The binder, an antibody Fv, covers a patch of helices and loops on a glutaredoxin from Myxococcota, a surface that mixes charged side chains with exposed hydrophobic ones.

Target: MSAKVEVYKTPYCGFCVRAVSLLRSKGVPFDEIDVSQDDATRHWLVETTGQRTVPQIFINGKPVGGFTELNALDRSGRLDGLLAEPEAL

Starting antibody: VH: EVQLVESGGGLVQPGGSLRLSCAASGFTSSSYEMNWVRQAPGKGLEWVSWILASSGVPYYADSVKGRFTISRDNAKNSLSLQMNSLRDEDTAVYYCARWDIKDGILAMDVWGQGTTVTVSS VL: DIQMTQSPSSVSASVGDRVTITCRASQGISDYLAWYQQKPGKAPKFLIYAASRLASGVPSRFSGSGSGTDFTLTISSLQPEDFATYYCLQYSSSSDTFGGGTKVEIK

This is the structural model for those sequences.
Amino acid sequence: MSAKVEVYKTPYCGFCVRAVSLLRSKGVPFDEIDVSQDDATRHWLVETTGQRTVPQIFINGKPVGGFTELNALDRSGRLDGLLAEPEAL
Amino acid sequence: EVQLVESGGGLVQPGGSLRLSCAASGFTSSSYEMNWVRQAPGKGLEWVSWILASSGVPYYADSVKGRFTISRDNAKNSLSLQMNSLRDEDTAVYYCARWDIKDGILAMDVWGQGTTVTVSS
Amino acid sequence: DIQMTQSPSSVSASVGDRVTITCRASQGISDYLAWYQQKPGKAPKFLIYAASRLASGVPSRFSGSGSGTDFTLTISSLQPEDFATYYCLQYSSSSDTFGGGTKVEIK
Repeated sequence: MSAKVEVYKTPYCGFCVRAVSLLRSKGVPFDEIDVSQDDATRHWLVETTGQRTVPQIFINGKPVGGFTELNALDRSGRLDGLLAEPEAL
Repeated sequence: EVQLVESGGGLVQPGGSLRLSCAASGFTSSSYEMNWVRQAPGKGLEWVSWILASSGVPYYADSVKGRFTISRDNAKNSLSLQMNSLRDEDTAVYYCARWDIKDGILAMDVWGQGTTVTVSS
Repeated sequence: DIQMTQSPSSVSASVGDRVTITCRASQGISDYLAWYQQKPGKAPKFLIYAASRLASGVPSRFSGSGSGTDFTLTISSLQPEDFATYYCLQYSSSSDTFGGGTKVEIK
């Protein structure tokens, strides 16, 4: 199967829309998590990633960063490989 | 019209305390992350603190940790900065600023005009 | 904390000049970099986010570029209202850091 992919986002965030669009173009399943009214998840994101920005993308539980980082992985040809790896033990 | 208005600045002796306020209008401040930024006379900008939306988990610059407390009063649509154990180097204009995460700008997009704190013997 | 080194500290320029201001981060910050303009006695004004995206209402003579550690703000043709101090801000971490500022003065 493919990787577990999570996108922490807010509605109508331009970079969030771009991240979702990129992931949809890959044809893999992913979860969108709206954090706009969820301080507990926002706090967890800041503590886990060290970043106060959205989107925050996780592949198999590992933070990738935001749209810029996701796009860089795709442009370098590394994203497809990451998305094809199932969640590790 | 979206506005932030700071108040509560003044003259205080070293070791003293002061409480700053920031009144928000034209938007619901509890839907945004809010910041304090300061500027010492003739110097550049220095970030002081930010606070998460709604429930208000705070973050601080190392220079103010343990002395300053950021809080919000969502019923009054306002932000506060309690400043204790003040030092000469805390002398500055203090700005409040809105951080726009909701619409994806990811920046301090709205600023108040500032309130002046002077710490002097 | 991530340190932001901004240069030059000041520049003298004439109306119509091209002005370039730089910021360097002490570690990679992706494109999580904003630019602010401040006139004396006024609050900072938001210009650019994500290194290169103009805020609403900002004239197109302003542009930003860079990623990673090296960033630039360019004013393609300086106007009288552009004489101000400019600050970069990194927001990559949970602790924001401003650059030291660049004062753009009339020659």

Antibody residues are marked HC (heavy chain) or LC (light chain), all others are the target's, and numbering is sequential along each chain. All structures and binding outcomes here are computed, not measured. Each round mutates the parent sequence, meaning the best design so far.

## Round 1

Does HC W50Q enhance binding to the target?

Prediction: No, it greatly reduces binding. HC Trp50 rests against the target's Val46 and Arg52, and with glutamine no reliable complex emerges. The broad indole ring probably provides support that a smaller, polar side chain cannot.

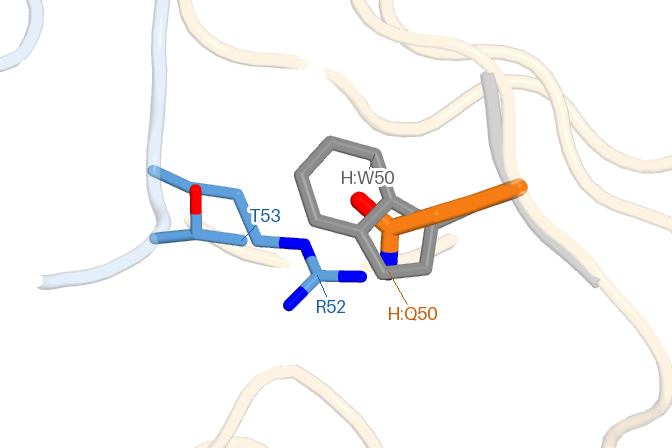
HC W50Q near Arg52 and Thr53, with the parent overlaid on the new pose (old side chain gray, new orange, target residues blue). Only one of the repeated predictions is pictured each time, with dashes for its possible hydrogen bonds; the text goes by what most predictions agree on, which may be fewer bonds.

## Round 2

Does LC R53K improve recognition of the target?

Prediction: No, recognition is essentially unaffected. LC Arg53 touches Phe15 but lies near the similarly charged Arg18, while lysine makes no lasting contact. Lost packing and eased repulsion may cancel. The parent sequence stays.

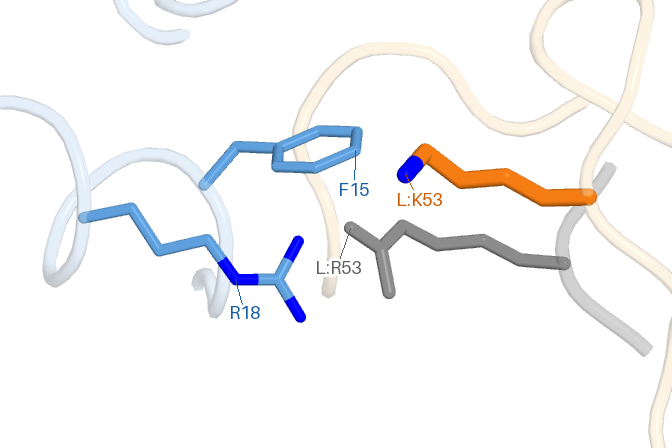
LC R53K beside target Phe15 and Arg18.

## Round 3

Do HC W99M, HC L106G and LC Y49R make a tighter or a looser binder?

Prediction: Looser. In the parent, HC Trp99 lies against Arg52, HC Leu106 against Thr53 and Val54, and LC Tyr49 against Phe15. The variant cannot be placed with confidence, perhaps because it gives up so much hydrophobic surface.

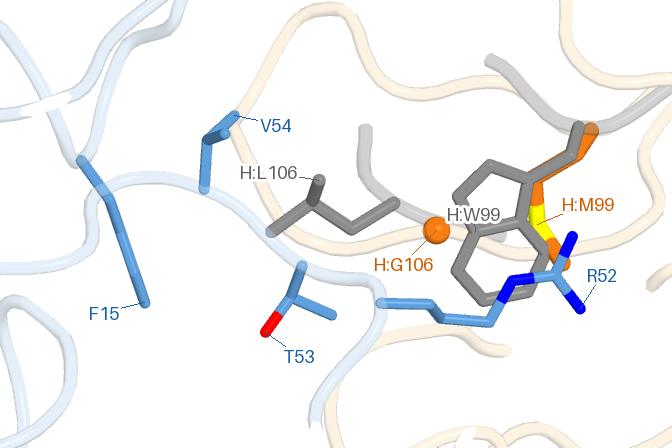
HC L106G and HC W99M with target Phe15, Arg52, Thr53 and Val54.

## Round 4

Is HC S54L with HC W99D likely to harm binding?

Prediction: No, it is likely beneficial. HC Ser54 only grazes Asp39, whereas leucine packs against Gln37 and Asp39 and hydrogen-bonds to the latter through its backbone. HC Asp99 replaces packing on Arg52 with a salt bridge. Arg52 also gains a backbone bond with LC Ser92 and loses its bond to HC Asn35. Either mutation could be responsible, and both enter the parent sequence.

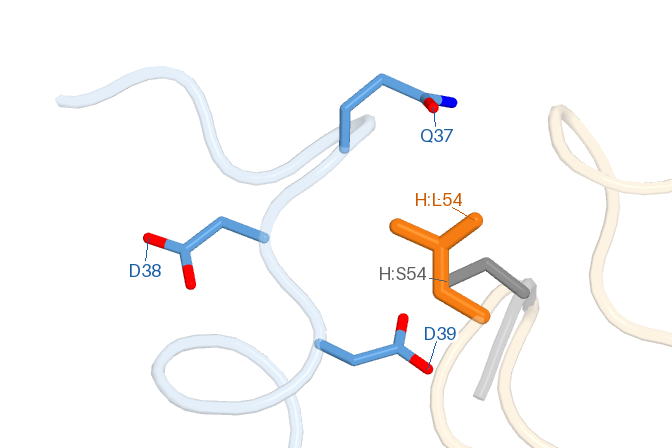
HC S54L beside target Gln37, Asp38 and Asp39.

## Round 5

Can HC Y59L, LC Y32F and LC S94N together be regarded as beneficial?

Prediction: No, they are highly detrimental. HC Tyr59 hydrogen-bonds to His43 and touches Val46, LC Tyr32 meets Thr53, and LC Ser94 makes only slight contact. The variant has no dependable pose, so blaming the missing tyrosine hydroxyls is only a guess.

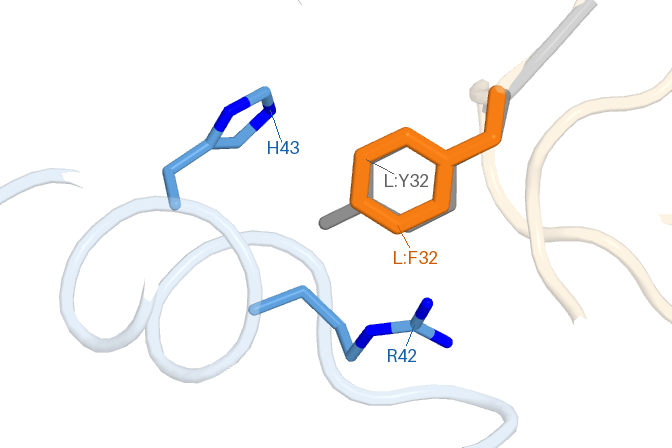
LC Y32F with target Arg42 and His43, the parent overlaid on the new pose.

## Round 6

Does a variant with HC W50D, HC G56R and HC D99Q hold the target more tightly?

Prediction: Seemingly not; its grip loosens sharply. No convincing complex forms. The mutations remove both a ring and a negative charge that engage Arg52, plausibly the main cost, and add bulk at HC Gly56 near Asp39.

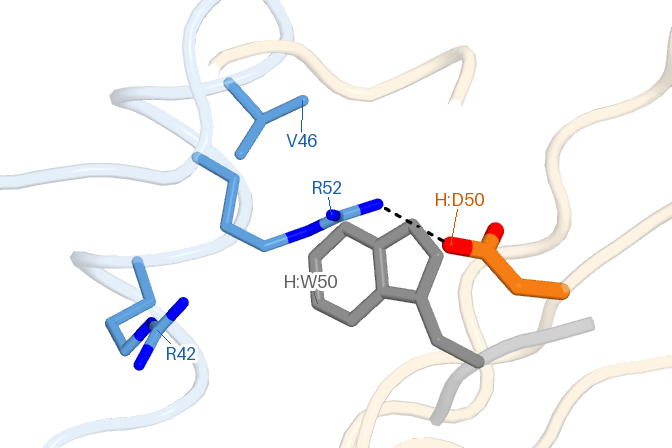
HC W50D with target Arg42, Val46 and Arg52.

## Round 7

Does HC L52W enhance binding?

Prediction: No, it reduces binding severely. HC Leu52, in CDR-H2, nestles against Asp39, Arg42 and His43 on a target helix. Tryptophan leaves the docking uncertain and is probably too large for this spot.

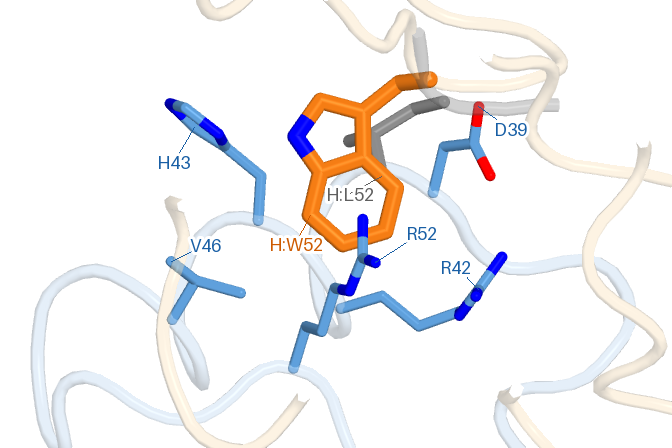
HC L52W among target Asp39, Arg42, His43, Val46 and Arg52.

## Round 8

Does HC L54S confer improved recognition?

Prediction: No, recognition worsens. Returning to serine gives up the packing on Gln37 and Asp39 and the backbone bond to Asp39. This isolates one mutation from round 4 and indicates that leucine helps in this parent sequence.

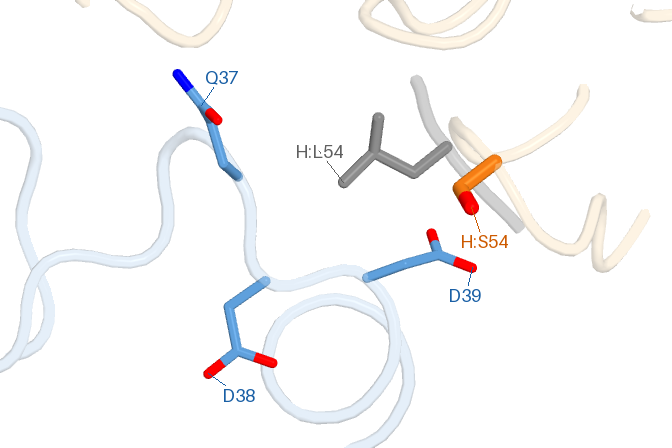
HC L54S beside target Gln37, Asp38 and Asp39.

## Round 9

Relative to the parent sequence, is HC I105D a tighter or a looser binder?

Prediction: Tighter. HC Ile105, in CDR-H3, has no stable partner. Aspartate settles against Gly14 and Phe15 and hydrogen-bonds to their backbone, probably because exposed amide groups in this helix suit a carboxylate. LC Tyr32 gains contacts with Phe15 and the Val54 backbone, while HC Leu106 and LC Tyr91 stop packing on Thr53. The mutation is carried forward.

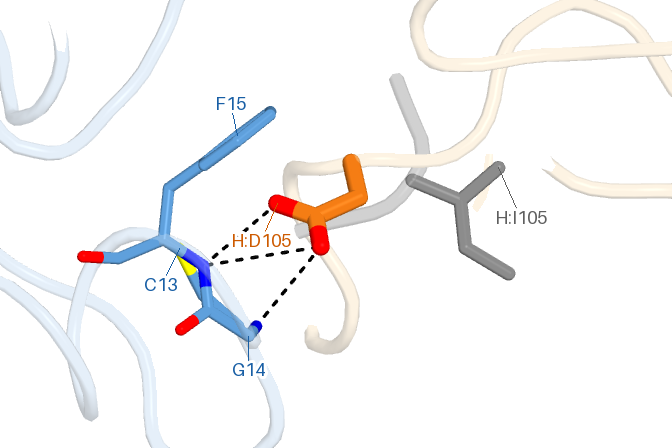
HC I105D with target Cys13, Gly14 and Phe15.

## Round 10

Is HC N35K likely to be harmful to binding?

Prediction: Yes, likely very harmful. HC Asn35 just reaches Arg52. Lysine puts a positive charge beside that arginine, and repulsion is the likely cost.

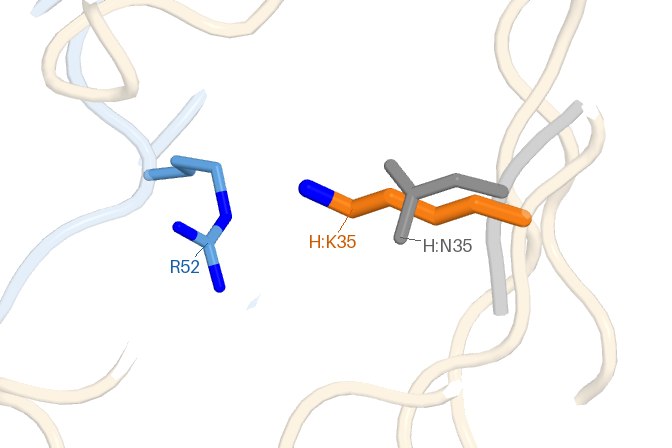
HC N35K beside target Arg52.

## Round 11

Can HC D99G with LC Y91F be considered beneficial for engaging the target?

Prediction: No, the pair is strongly detrimental. Its binding mode is unresolved. Glycine cannot keep the salt bridge from HC Asp99 to Arg52, while LC Tyr91 only brushes Arg52 and Thr53. That casts suspicion on the glycine without isolating it.

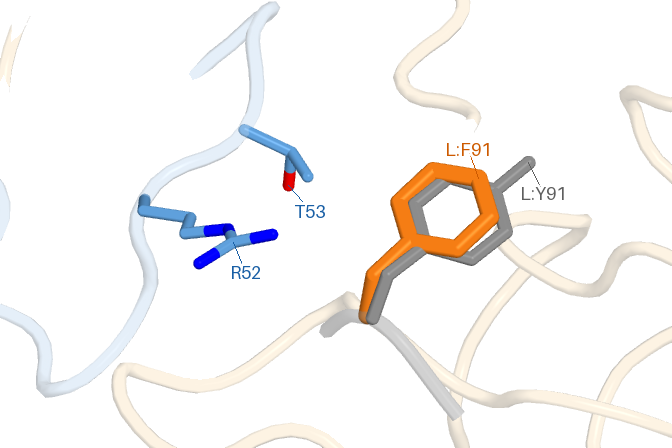
LC Y91F near target Arg52 and Thr53.

## Round 12

Do HC L54T, HC K102L and HC D105N give a firmer hold on the target?

Prediction: Seemingly not; the grip loosens greatly. HC Thr54 hydrogen-bonds to Asp39 but lacks leucine's packing. HC Leu102 loses the backbone bonds that lysine makes with Thr10 and Tyr12, and neutral HC Asn105 lets go of Gly14 and Phe15. Any of these losses may contribute.

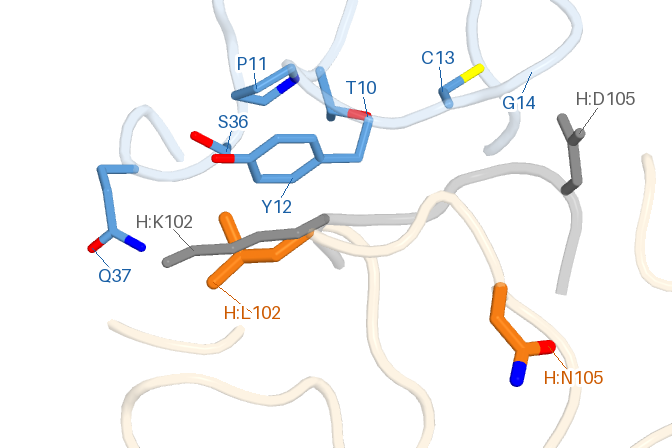
HC K102L and HC D105N with target Thr10 through Gly14, Ser36 and Gln37.

## Round 13

Does LC D31S enhance binding?

Prediction: No, binding is about the same. LC Asp31 leans on Phe15, which serine barely reaches. New packing by HC Ile101 on Arg52 and Thr53 may compensate. The mutation is not kept.

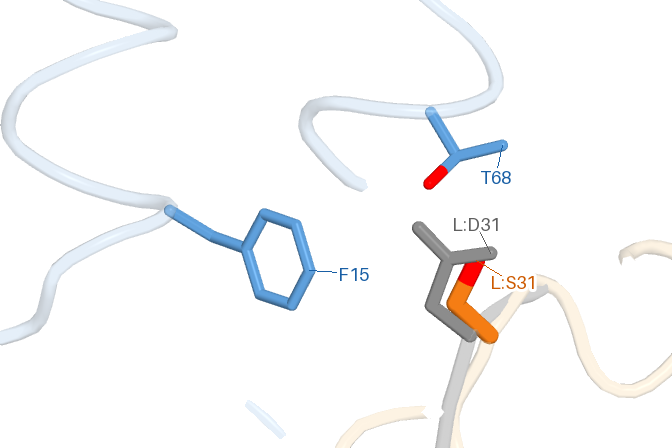
LC D31S near target Phe15 and Thr68.

## Round 14

Does HC Y59L with LC Y32H improve recognition?

Prediction: No, recognition worsens markedly. HC Tyr59 bonds to His43 and packs on Val46, while LC Tyr32 bonds to the Val54 backbone and packs on Phe15 and Thr53. The variant yields no trustworthy pose, perhaps because shorter side chains cannot do both jobs.

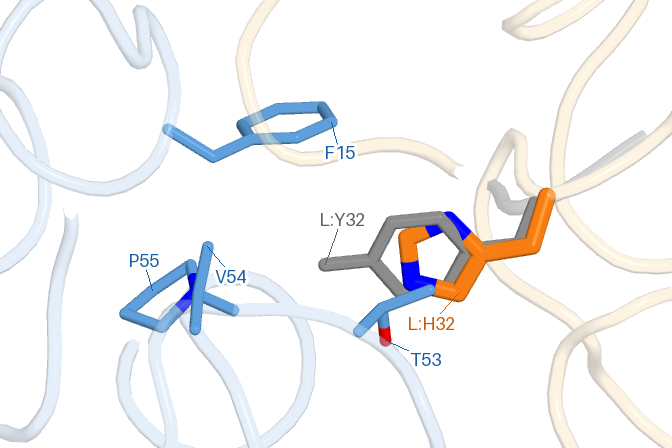
LC Y32H with target Phe15, Thr53, Val54 and Pro55.

## Round 15

Is the variant with HC G56K and HC K102F a tighter or a looser binder?

Prediction: Much looser. HC Lys56 finds no steady partner, and HC Phe102 leaves Thr10 and Tyr12 for Arg42, Arg52 and Val54. HC Glu33 also loses its salt bridge to Arg52, so the new packing seems to displace more valuable polar contacts.

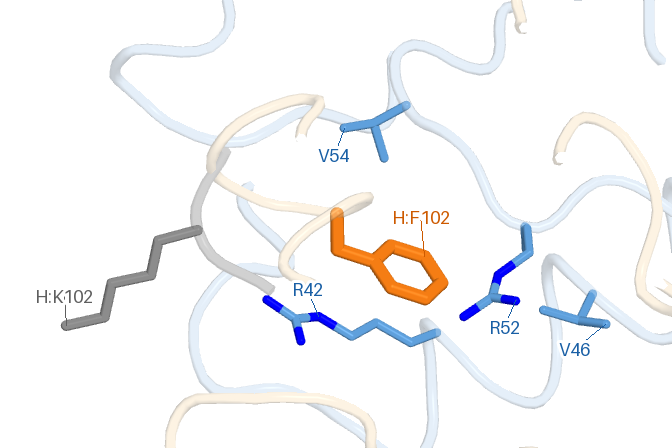
HC K102F with target Arg42, Val46, Arg52 and Val54, the parent overlaid on the new pose.

## Round 16

Are HC L54S, HC D99W and LC R53K together likely to harm binding?

Prediction: No, they are likely beneficial. HC Trp99 packs on Arg52 in place of the salt bridge, LC Lys53 avoids the like charge of Arg18, and HC Ser54 only skims Asp39. HC Ile101 gains a backbone bond to Thr10. In earlier parents the serine alone hurts and the lysine alone is neutral, so tryptophan may drive the gain, though it is not tested alone. All three enter the parent sequence.

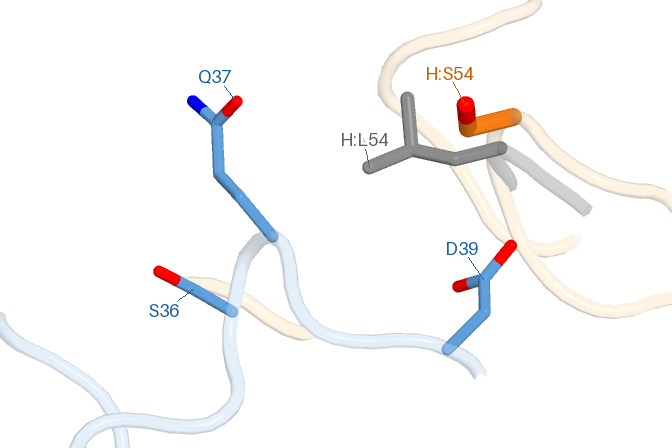
HC L54S near target Ser36, Gln37 and Asp39.

## Round 17

Can HC K102V be regarded as beneficial?

Prediction: No, it is very detrimental. Valine keeps the backbone bond to Thr10 but loses both the packing and the backbone bond with Tyr12. A short, branched side chain probably cannot lie along that ring as lysine can.

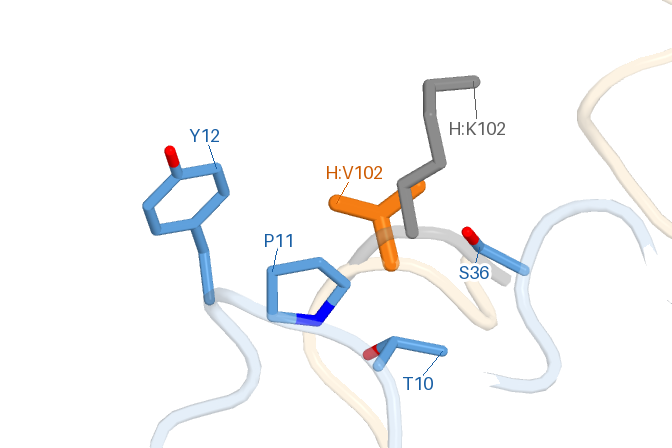
HC K102V with target Thr10, Pro11, Tyr12 and Ser36.

## Round 18

Does the variant with HC L52Y and LC S93Y hold on more tightly?

Prediction: Seemingly not; its grip is far weaker. HC Tyr52 keeps leucine's partners and adds bonds to the Arg42 and His43 backbone, and LC Tyr93 packs on Gln51. Although HC Val57 loses His43, the contacts do not explain so large a drop.

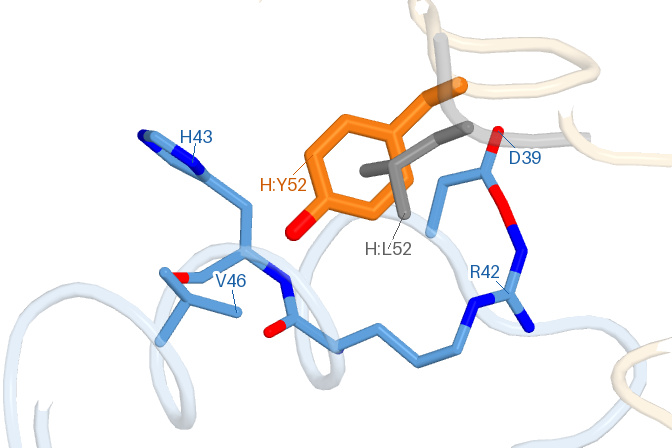
HC L52Y with target Asp39, Arg42, His43 and Val46.

## What the predictions favor

The best design is the round 16 variant, predicted to bind far better than the start, from which it differs only by HC I105D and LC R53K.

Its sequence: VH: EVQLVESGGGLVQPGGSLRLSCAASGFTSSSYEMNWVRQAPGKGLEWVSWILASSGVPYYADSVKGRFTISRDNAKNSLSLQMNSLRDEDTAVYYCARWDIKDGDLAMDVWGQGTTVTVSS VL: DIQMTQSPSSVSASVGDRVTITCRASQGISDYLAWYQQKPGKAPKFLIYAASKLASGVPSRFSGSGSGTDFTLTISSLQPEDFATYYCLQYSSSSDTFGGGTKVEIK

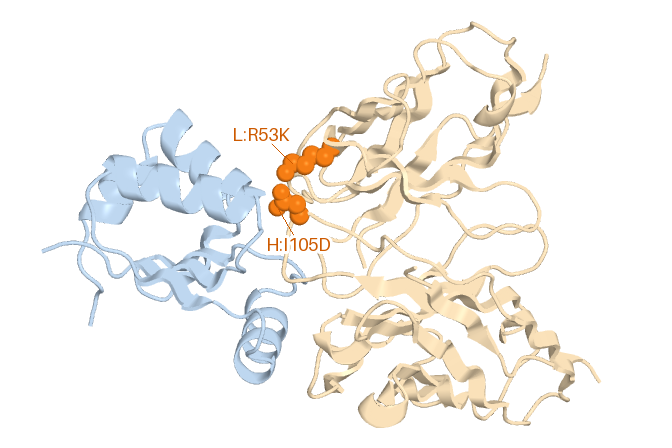
The whole final complex, with the target pale blue, the antibody pale orange, and the HC I105D and LC R53K side chains as orange spheres.

The predictions favor surrounding the target's Arg52 with acids and aromatic rings: HC Glu33 and LC Asp96 for salt bridges, HC Trp50 and HC Trp99 for packing. Aspartate is also workable at HC 99, where it benefits from leucine at HC 54. In CDR-H3, they favor HC Asp105 at the backbone of Gly14 and Phe15, and HC Lys102 along Tyr12. The helix bearing His43 suits leucine at HC 52. HC Tyr59 and LC Tyr32, which combine packing with hydrogen bonds, appear worth keeping, although they are only changed alongside other residues.

LC 31 and LC 53 tolerate the modest substitutions tried. The changes to avoid, by these predictions, are a positive charge beside Arg52, a smaller polar residue at HC 50, a bulky ring at HC 52 and a hydrophobic replacement for HC Lys102.